Side-chain swaps in a minibinder against the flagellar secretion chaperone FliS

Target, FliS from Alphaproteobacteria: MNAHVHQRAAAAYGQAAQTIPPLRQIVMLYDGAILRLQEAKRAIAENRIEDRHRAVSKAAAIIDALHGCLDFERGGEVATHLDRFYTYVSFRMRLIDVRNDPSICDELIARLGEMRGSWAAIENSEPAATG

Starting binder, 80 residues: MSEEEAEKFYKSPEFKEYEKKADKALKIYLEIIESGDEDDEENKKKLKKARRIILKFAYLSLFKNLLKISKITNKIIKEN

Predicted structure:
Amino acid sequence: MNAHVHQRAAAAYGQAAQTIPPLRQIVMLYDGAILRLQEAKRAIAENRIEDRHRAVSKAAAIIDALHGCLDFERGGEVATHLDRFYTYVSFRMRLIDVRNDPSICDELIARLGEMRGSWAAIENSEPAATG
Amino acid sequence: MSEEEAEKFYKSPEFKEYEKKADKALKIYLEIIESGDEDDEENKKKLKKARRIILKFAYLSLFKNLLKISKITNKIIKEN
Repeated sequence: MNAHVHQRAAAAYGQAAQTIPPLRQIVMLYDGAILRLQEAKRAIAENRIEDRHRAVSKAAAIIDALHGCLDFERGGEVATHLDRFYTYVSFRMRLIDVRNDPSICDELIARLGEMRGSWAAIENSEPAATG
Repeated sequence: MSEEEAEKFYKSPEFKEYEKKADKALKIYLEIIESGDEDDEENKKKLKKARRIILKFAYLSLFKNLLKISKITNKIIKEN
């Protein structure tokens, strides 16, 4: 089940998109958001408010993009669940700026990291992607 | 993959069967979260397994948005 279905999906993605597989692109977007949250945390520690805001804005843009990619027709309740997750993340990101609070950065780095790890595990189980 | 090939996949028994598997996994996931017992080691393992199944289905459902994902990724790479 798993490898066959992933292989068909990966082939479809490669023909319809750029040379980078879509699953790897999702992982790269998560890594980008995590990096920006780490930058925001450093900016808070160094009292660099403009840099904090810029980093949070870039992370939020990545999350908004992932959020906007959900397909509710095909994804059903799973898409609804991810919609709630991204909605929560976006809300907490705004509070980083409002409260100047680095603990929110830590929370979101952890939550996004868990999701990133699960996405990456799917990518690593696709044998055709290593070719 | 053409839009016709994507629609054939979405209607396939393989996609439908995985959707059912993902719905079951999501139910288990939400039950553990709502109970507040996610610190239990057995429940941590169940959550991890459920999340992977949920995300595999989410990935399979993304065909309509492939170009959107690629455009966003390229834009973010350029803005480094």

The site on FliS was mostly helical. The binder's third helix ran from target L82, M115 and W119, past C69, to Q25 and I62. Its second helix lay against target E77, V78 and H81, and its first reached target R74. All structures and binding effects here are model predictions, and experiments might show something different.

Each mutant was built on, and compared with, the best design so far, called the template. Swaps always refer to the binder, and residues of FliS are marked as such.

The first mutant, L62→M, was strongly favored by the calculation and became the template. Both side chains lay against target C69, while binder R52 gained contact with target A121, and Y59 with target W119. Flexible, unbranched methionine may have let the third helix settle better, although K68 no longer rested on target C69.

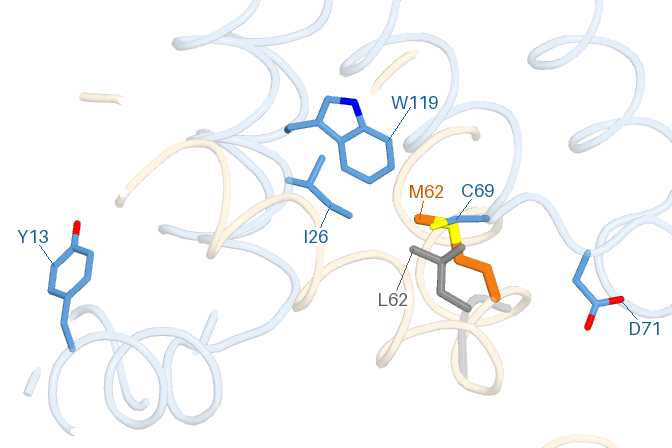
L62→M, with the old side chain gray, the new one orange, and target residues including I26, C69 and W119 blue. Dashes in these pictures mark polar contacts in a single prediction; the discussion ignores those that don't recur across predictions.

N80→D made no appreciable difference and was not kept. The binder's last residue went from grazing target L35 to grazing target R36. A negative charge could suit that arginine, but the contact was probably too slight to matter.

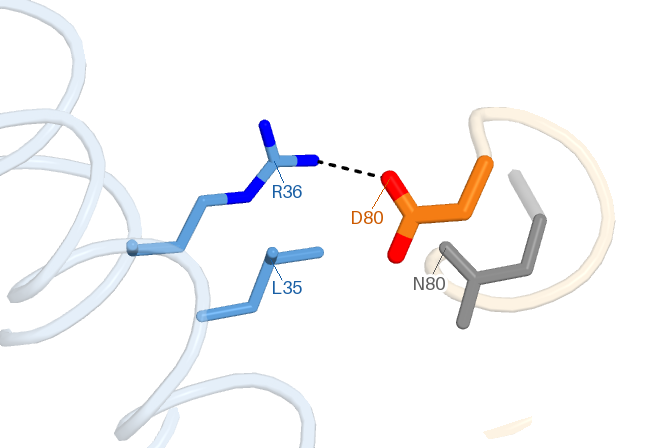
N80→D beside target L35 and R36.

Together, Y29→T, I54→L and L55→S were strongly disfavored. In the template, Y29 met target H81, I54 met target V78, and L55 sat among target L82, M115, S118 and W119. The mutant could not be placed reliably. Putting polar serine in a largely hydrophobic patch is a plausible cause, but the swaps were not separated.

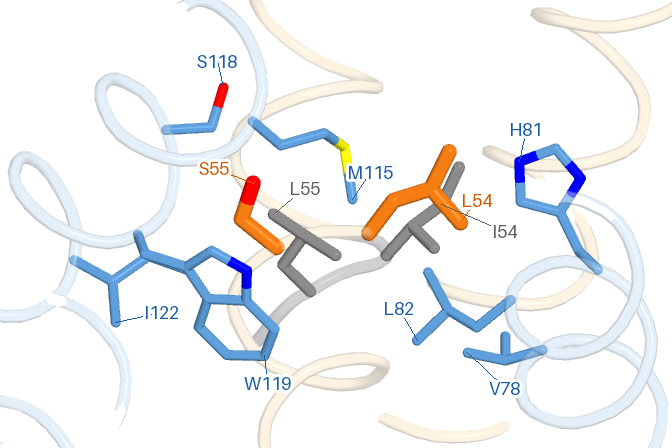
L55→S and I54→L, overlaid on the template's pose, near target V78, L82, M115 and W119.

The calculation also strongly disfavored A22→L. This second-helix alanine had only brushed target V78, and leucine left no dependable model of the complex. There may have been room only for a small side chain.

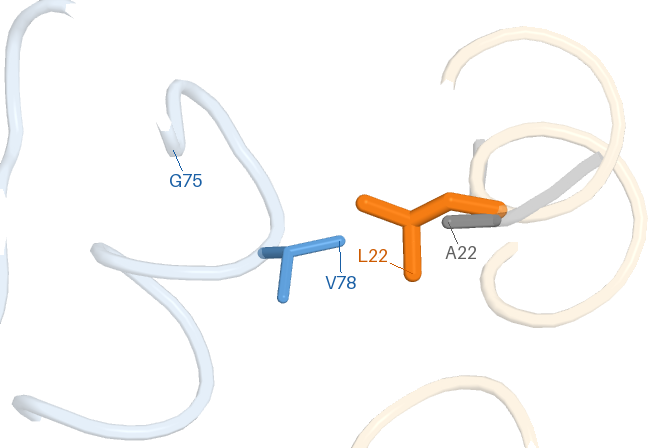
A22→L, overlaid on the template's pose, near target G75 and V78.

L26→M was disfavored. Methionine kept leucine's contacts with target E77, V78 and H81, but binder Y59 lost target W119. Leucine's shape may have seated the second helix better, with consequences for the third.

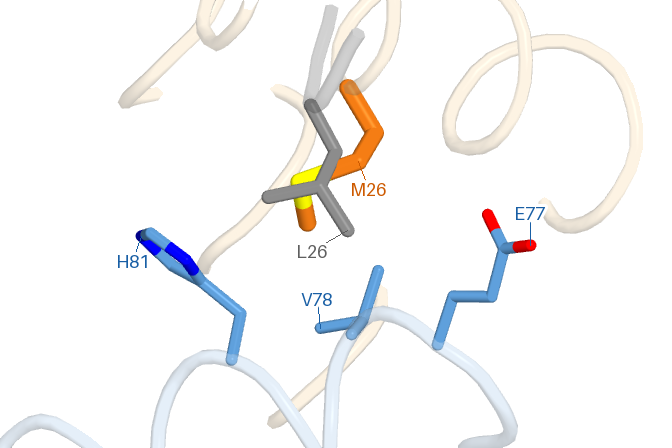
L26→M beside target E77, V78 and H81.

With T73→Y the prediction was essentially unchanged, so threonine stayed. The ring kept contact with target Q25 and M28 and reached I20, but gave up threonine's hydrogen bond to Q25. Contacts came and went elsewhere too, and the gains and losses apparently canceled.

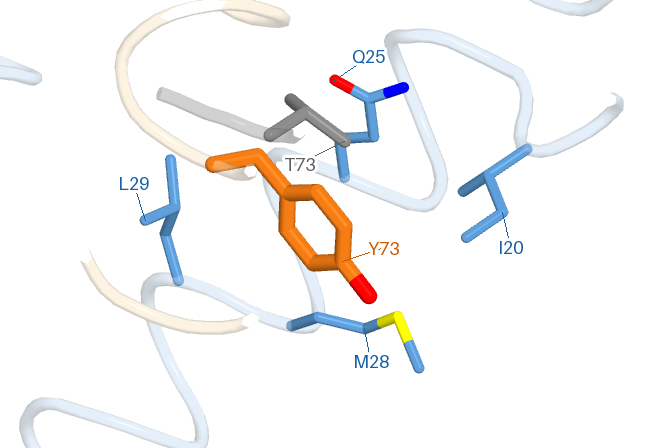
T73→Y among target I20, Q25, M28 and L29.

The calculation disfavored A58→E. Alanine, on the third helix, had lightly touched target V78 and L82, whereas glutamate pressed against target L70, L82 and W119. Binder F15 also lost target R74. Burying a charge among hydrophobic groups probably cost more than the added packing returned.

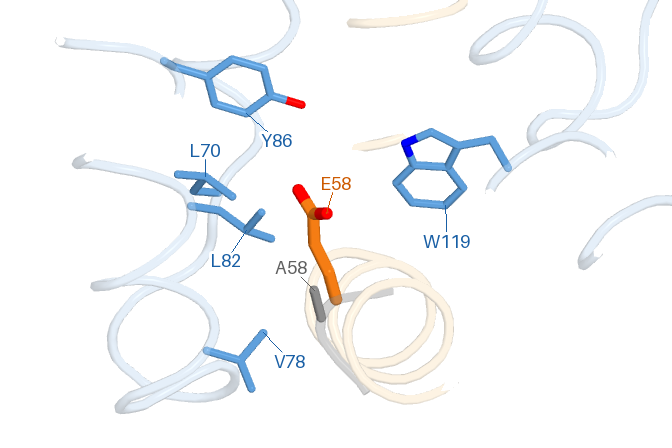
A58→E among target L70, V78, L82 and W119.

L55→R was heavily disfavored. No trustworthy arrangement emerged once leucine was taken from the patch around target L82, M115 and W119. Arginine is long and charged, and presumably fitted neither the space nor its oily character.

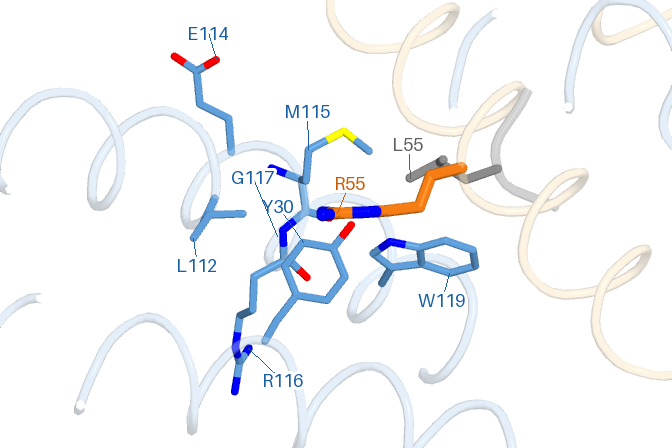
L55→R, overlaid on the template's pose, near target E114, M115 and W119.

A mutant combining L26→I, A58→F and N65→M was strongly disfavored, and its position on FliS was uncertain. It reshaped the residue facing target E77, V78 and H81, put a ring where alanine had skimmed target V78 and L82, and removed the amide that bonded to the backbone of target C69. Any of these could have been responsible.

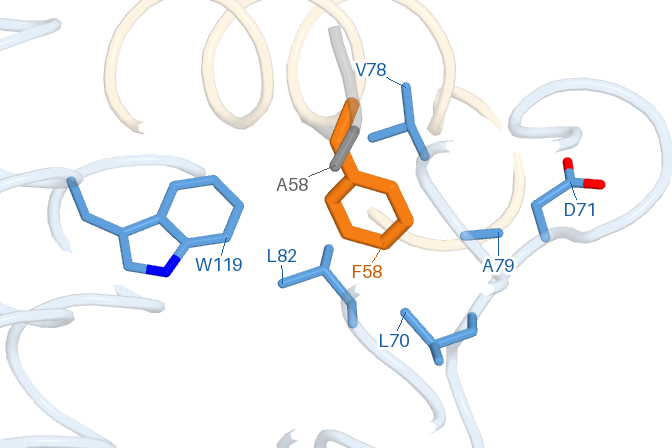
A58→F near target L70, V78, L82 and W119.

F57→H was disfavored by a wide margin. Phenylalanine had covered target G75 and V78, and the mutant had no reliable placement. Glycine leaves a helix surface open for a hydrophobic ring, a role that the smaller, more polar histidine probably filled poorly.

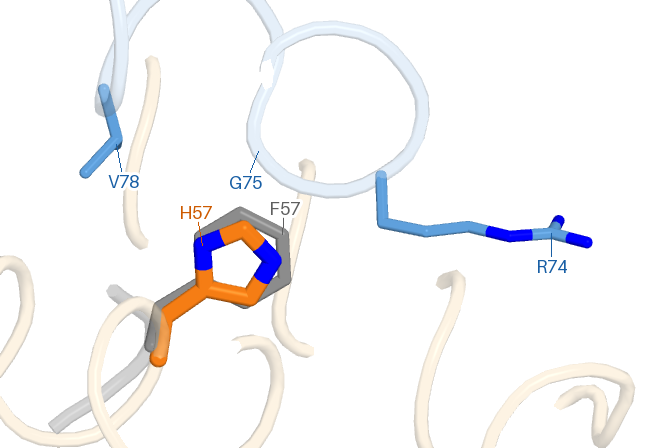
F57→H, overlaid on the template's pose, near target R74, G75 and V78.

The combination of M62→Y, K64→H and I76→F was strongly disfavored. Yet each new residue gained partners: Y62 added target L70, H64 hydrogen-bonded to target D71, and F76 added target L29 and A61. Meanwhile binder Y59 came away from target W119, and N65 stopped packing against target C69. The rings may have disturbed the existing fit, though none can be blamed alone.

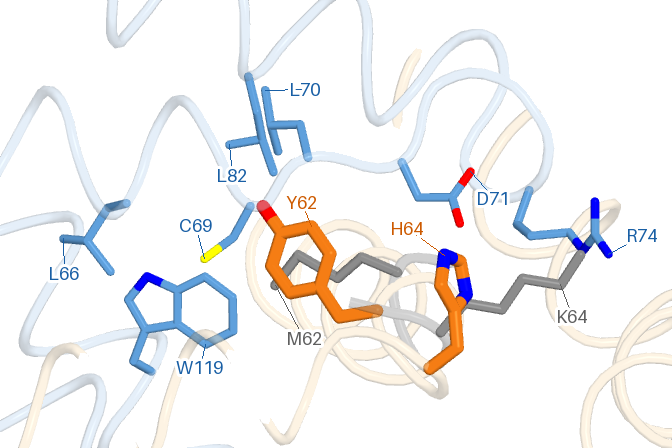
M62→Y and K64→H near target C69, L70, D71 and W119.

N65→S was disfavored by the calculation. Serine, like asparagine, lay against target C69 and hydrogen-bonded to its backbone, so the contacts did not explain the result.

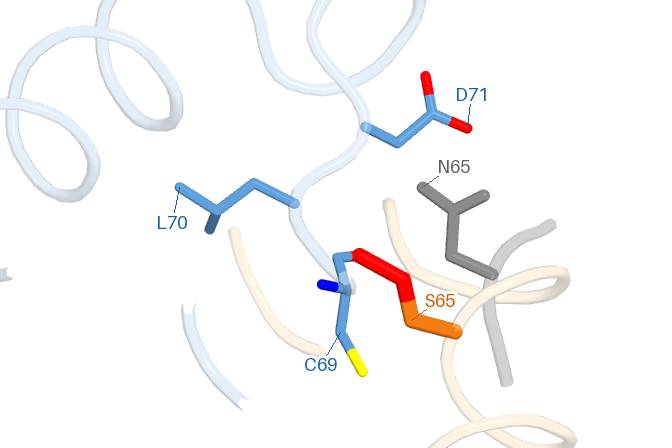
N65→S beside target C69, L70 and D71.

S61→W came out strongly disfavored. Serine had rested on target R74, while tryptophan spread over target L70, D71, R74, G75 and A79. The binder shifted, and its F15, L55 and I69 lost target R74, L82 and Q25, respectively. Bulk near the middle of the interface seems to have pried other parts loose.

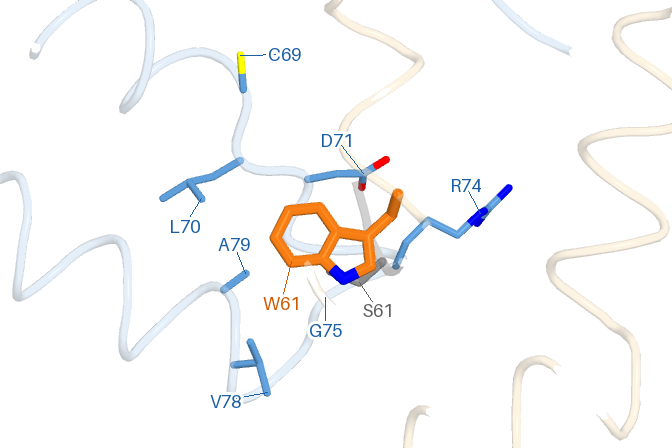
S61→W among target L70, D71, R74, G75 and A79.

L55→V was favored by the calculation and joined M62 in the template. Valine kept target S118 and W119, and exchanged target L82 and M115 for I122. Set beside the serine and arginine mutants, this suggested that the patch needed a hydrophobic partner but not leucine's full length.

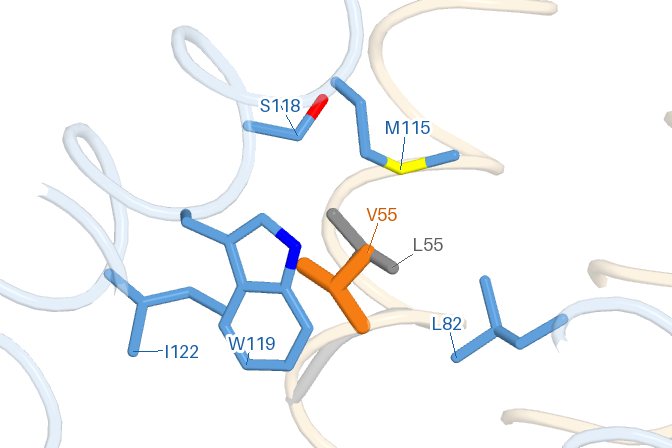
L55→V among target L82, M115, S118, W119 and I122.

R52→I was neutral and was not carried forward. Both residues leaned on target S118 and A121, suggesting that arginine's hydrocarbon stem mattered more there than its charge.

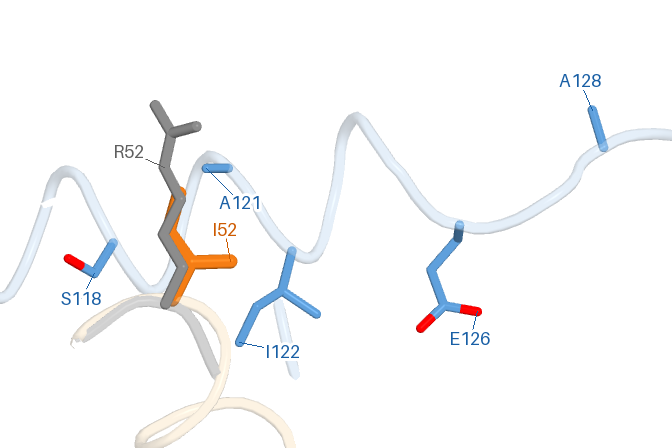
R52→I near target S118, A121 and I122.

Made together, A6→I, D23→L and L60→K were favored, and all three entered the template. Position 6, on the first helix, had no lasting contact with FliS before or after. Binder L23 packed against target E77, where aspartate had placed a like charge nearby. K60 formed a salt bridge with target E126, where leucine had no steady partner, and R52 gained target I122. Less repulsion and a new ion pair could both have helped, but their shares are unknown.

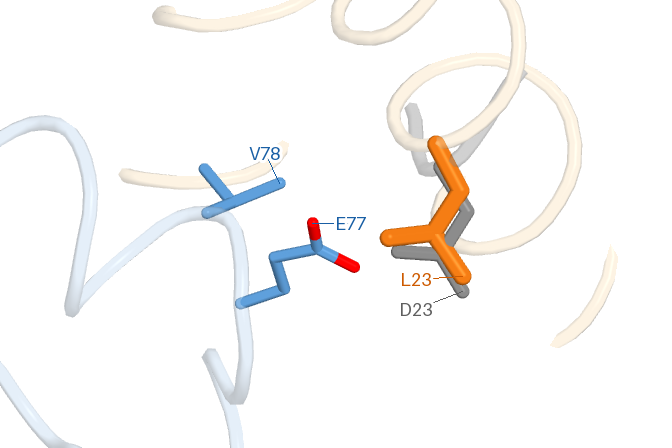
D23→L beside target E77 and V78.

L23→F, R52→P and V55→A, in one mutant, were heavily disfavored. The replaced residues had contacted target E77 and the patch of S118, W119, A121 and I122, and no credible complex was predicted without them. Proline may have distorted the third helix, alanine may have underfilled the patch, or phenylalanine may have been too large.

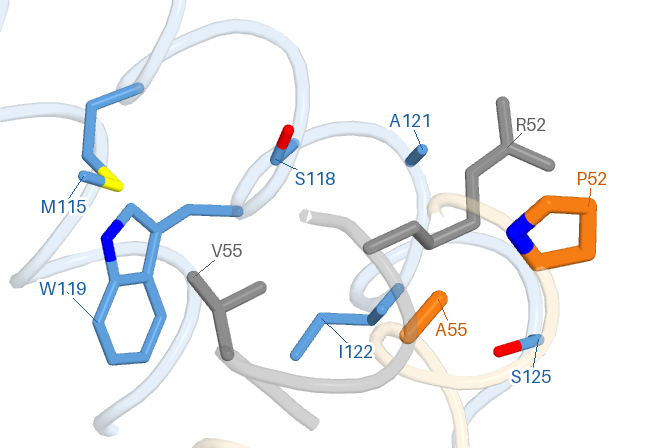
V55→A and R52→P, overlaid on the template's pose, near target S118, W119, A121 and I122.

The set Y59→I, T73→S and E79→D was also strongly disfavored. I59 kept target L23 and W119 but lost I26, S73 lacked the hydrogen bond to target Q25, and D79 lacked the salt bridge to target R36. Binder K60 and M62 also lost target E126 and W119, respectively. Shortening three side chains apparently cost more than new hydrogen bonds from binder S70 and N80 recovered.

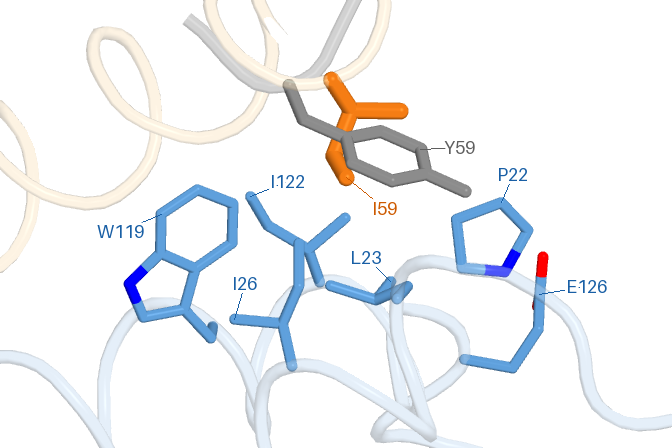
Y59→I near target L23, I26 and W119.

R51→Q left the outcome about level, and arginine was retained. Glutamine preserved the packing against target M115 and S118 and the hydrogen bond to S118, and bonded to the backbone of target E114. A long polar side chain seemed sufficient, with or without a charge.

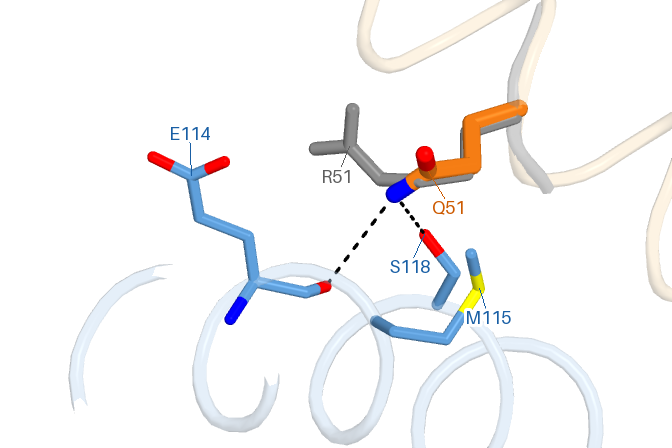
R51→Q beside target E114, M115 and S118.

The best design carried A6→I, D23→L, L55→V, L60→K and L62→M. The calculation strongly favored it over the start and predicted its interface with confidence.

Final binder: MSEEEIEKFYKSPEFKEYEKKALKALKIYLEIIESGDEDDEENKKKLKKARRIIVKFAYKSMFKNLLKISKITNKIIKEN

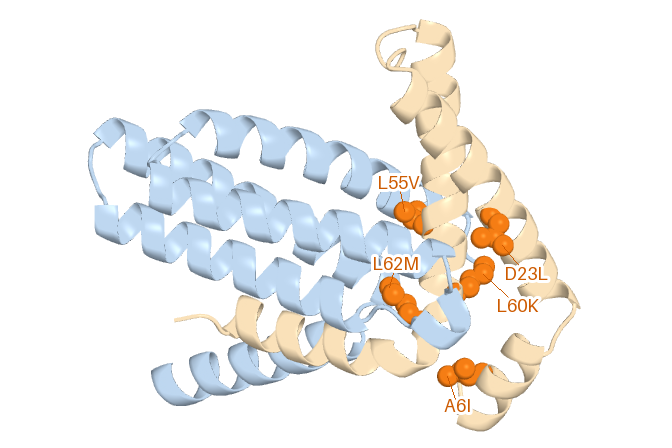
The final complex, with FliS pale blue, the binder pale orange, and side chains that differ from the start as orange spheres.

Against FliS, the predictions favor an interface carried by the third helix, with hydrophobic side chains of well-matched size. These are valine at 55 against target W119 and I122, phenylalanine at 57 over target G75 and V78, and methionine at 62 by target C69. Tyrosine at 59 also lies on target W119, though it was never changed alone. On the second helix, leucine is preferred to methionine at 26.

Among polar residues, the predictions favor asparagine over serine at 65, facing the backbone of target C69. Lysine at 60 near target E126 and leucine at 23 beside target E77 have support only as part of a group. Positions 51, 52, 73 and 80 each tolerated the swap tried there alone. The predictions argue against charge at 55 or 58, histidine at 57 and added bulk at 22 or 61, even where a larger side chain touches more of the target.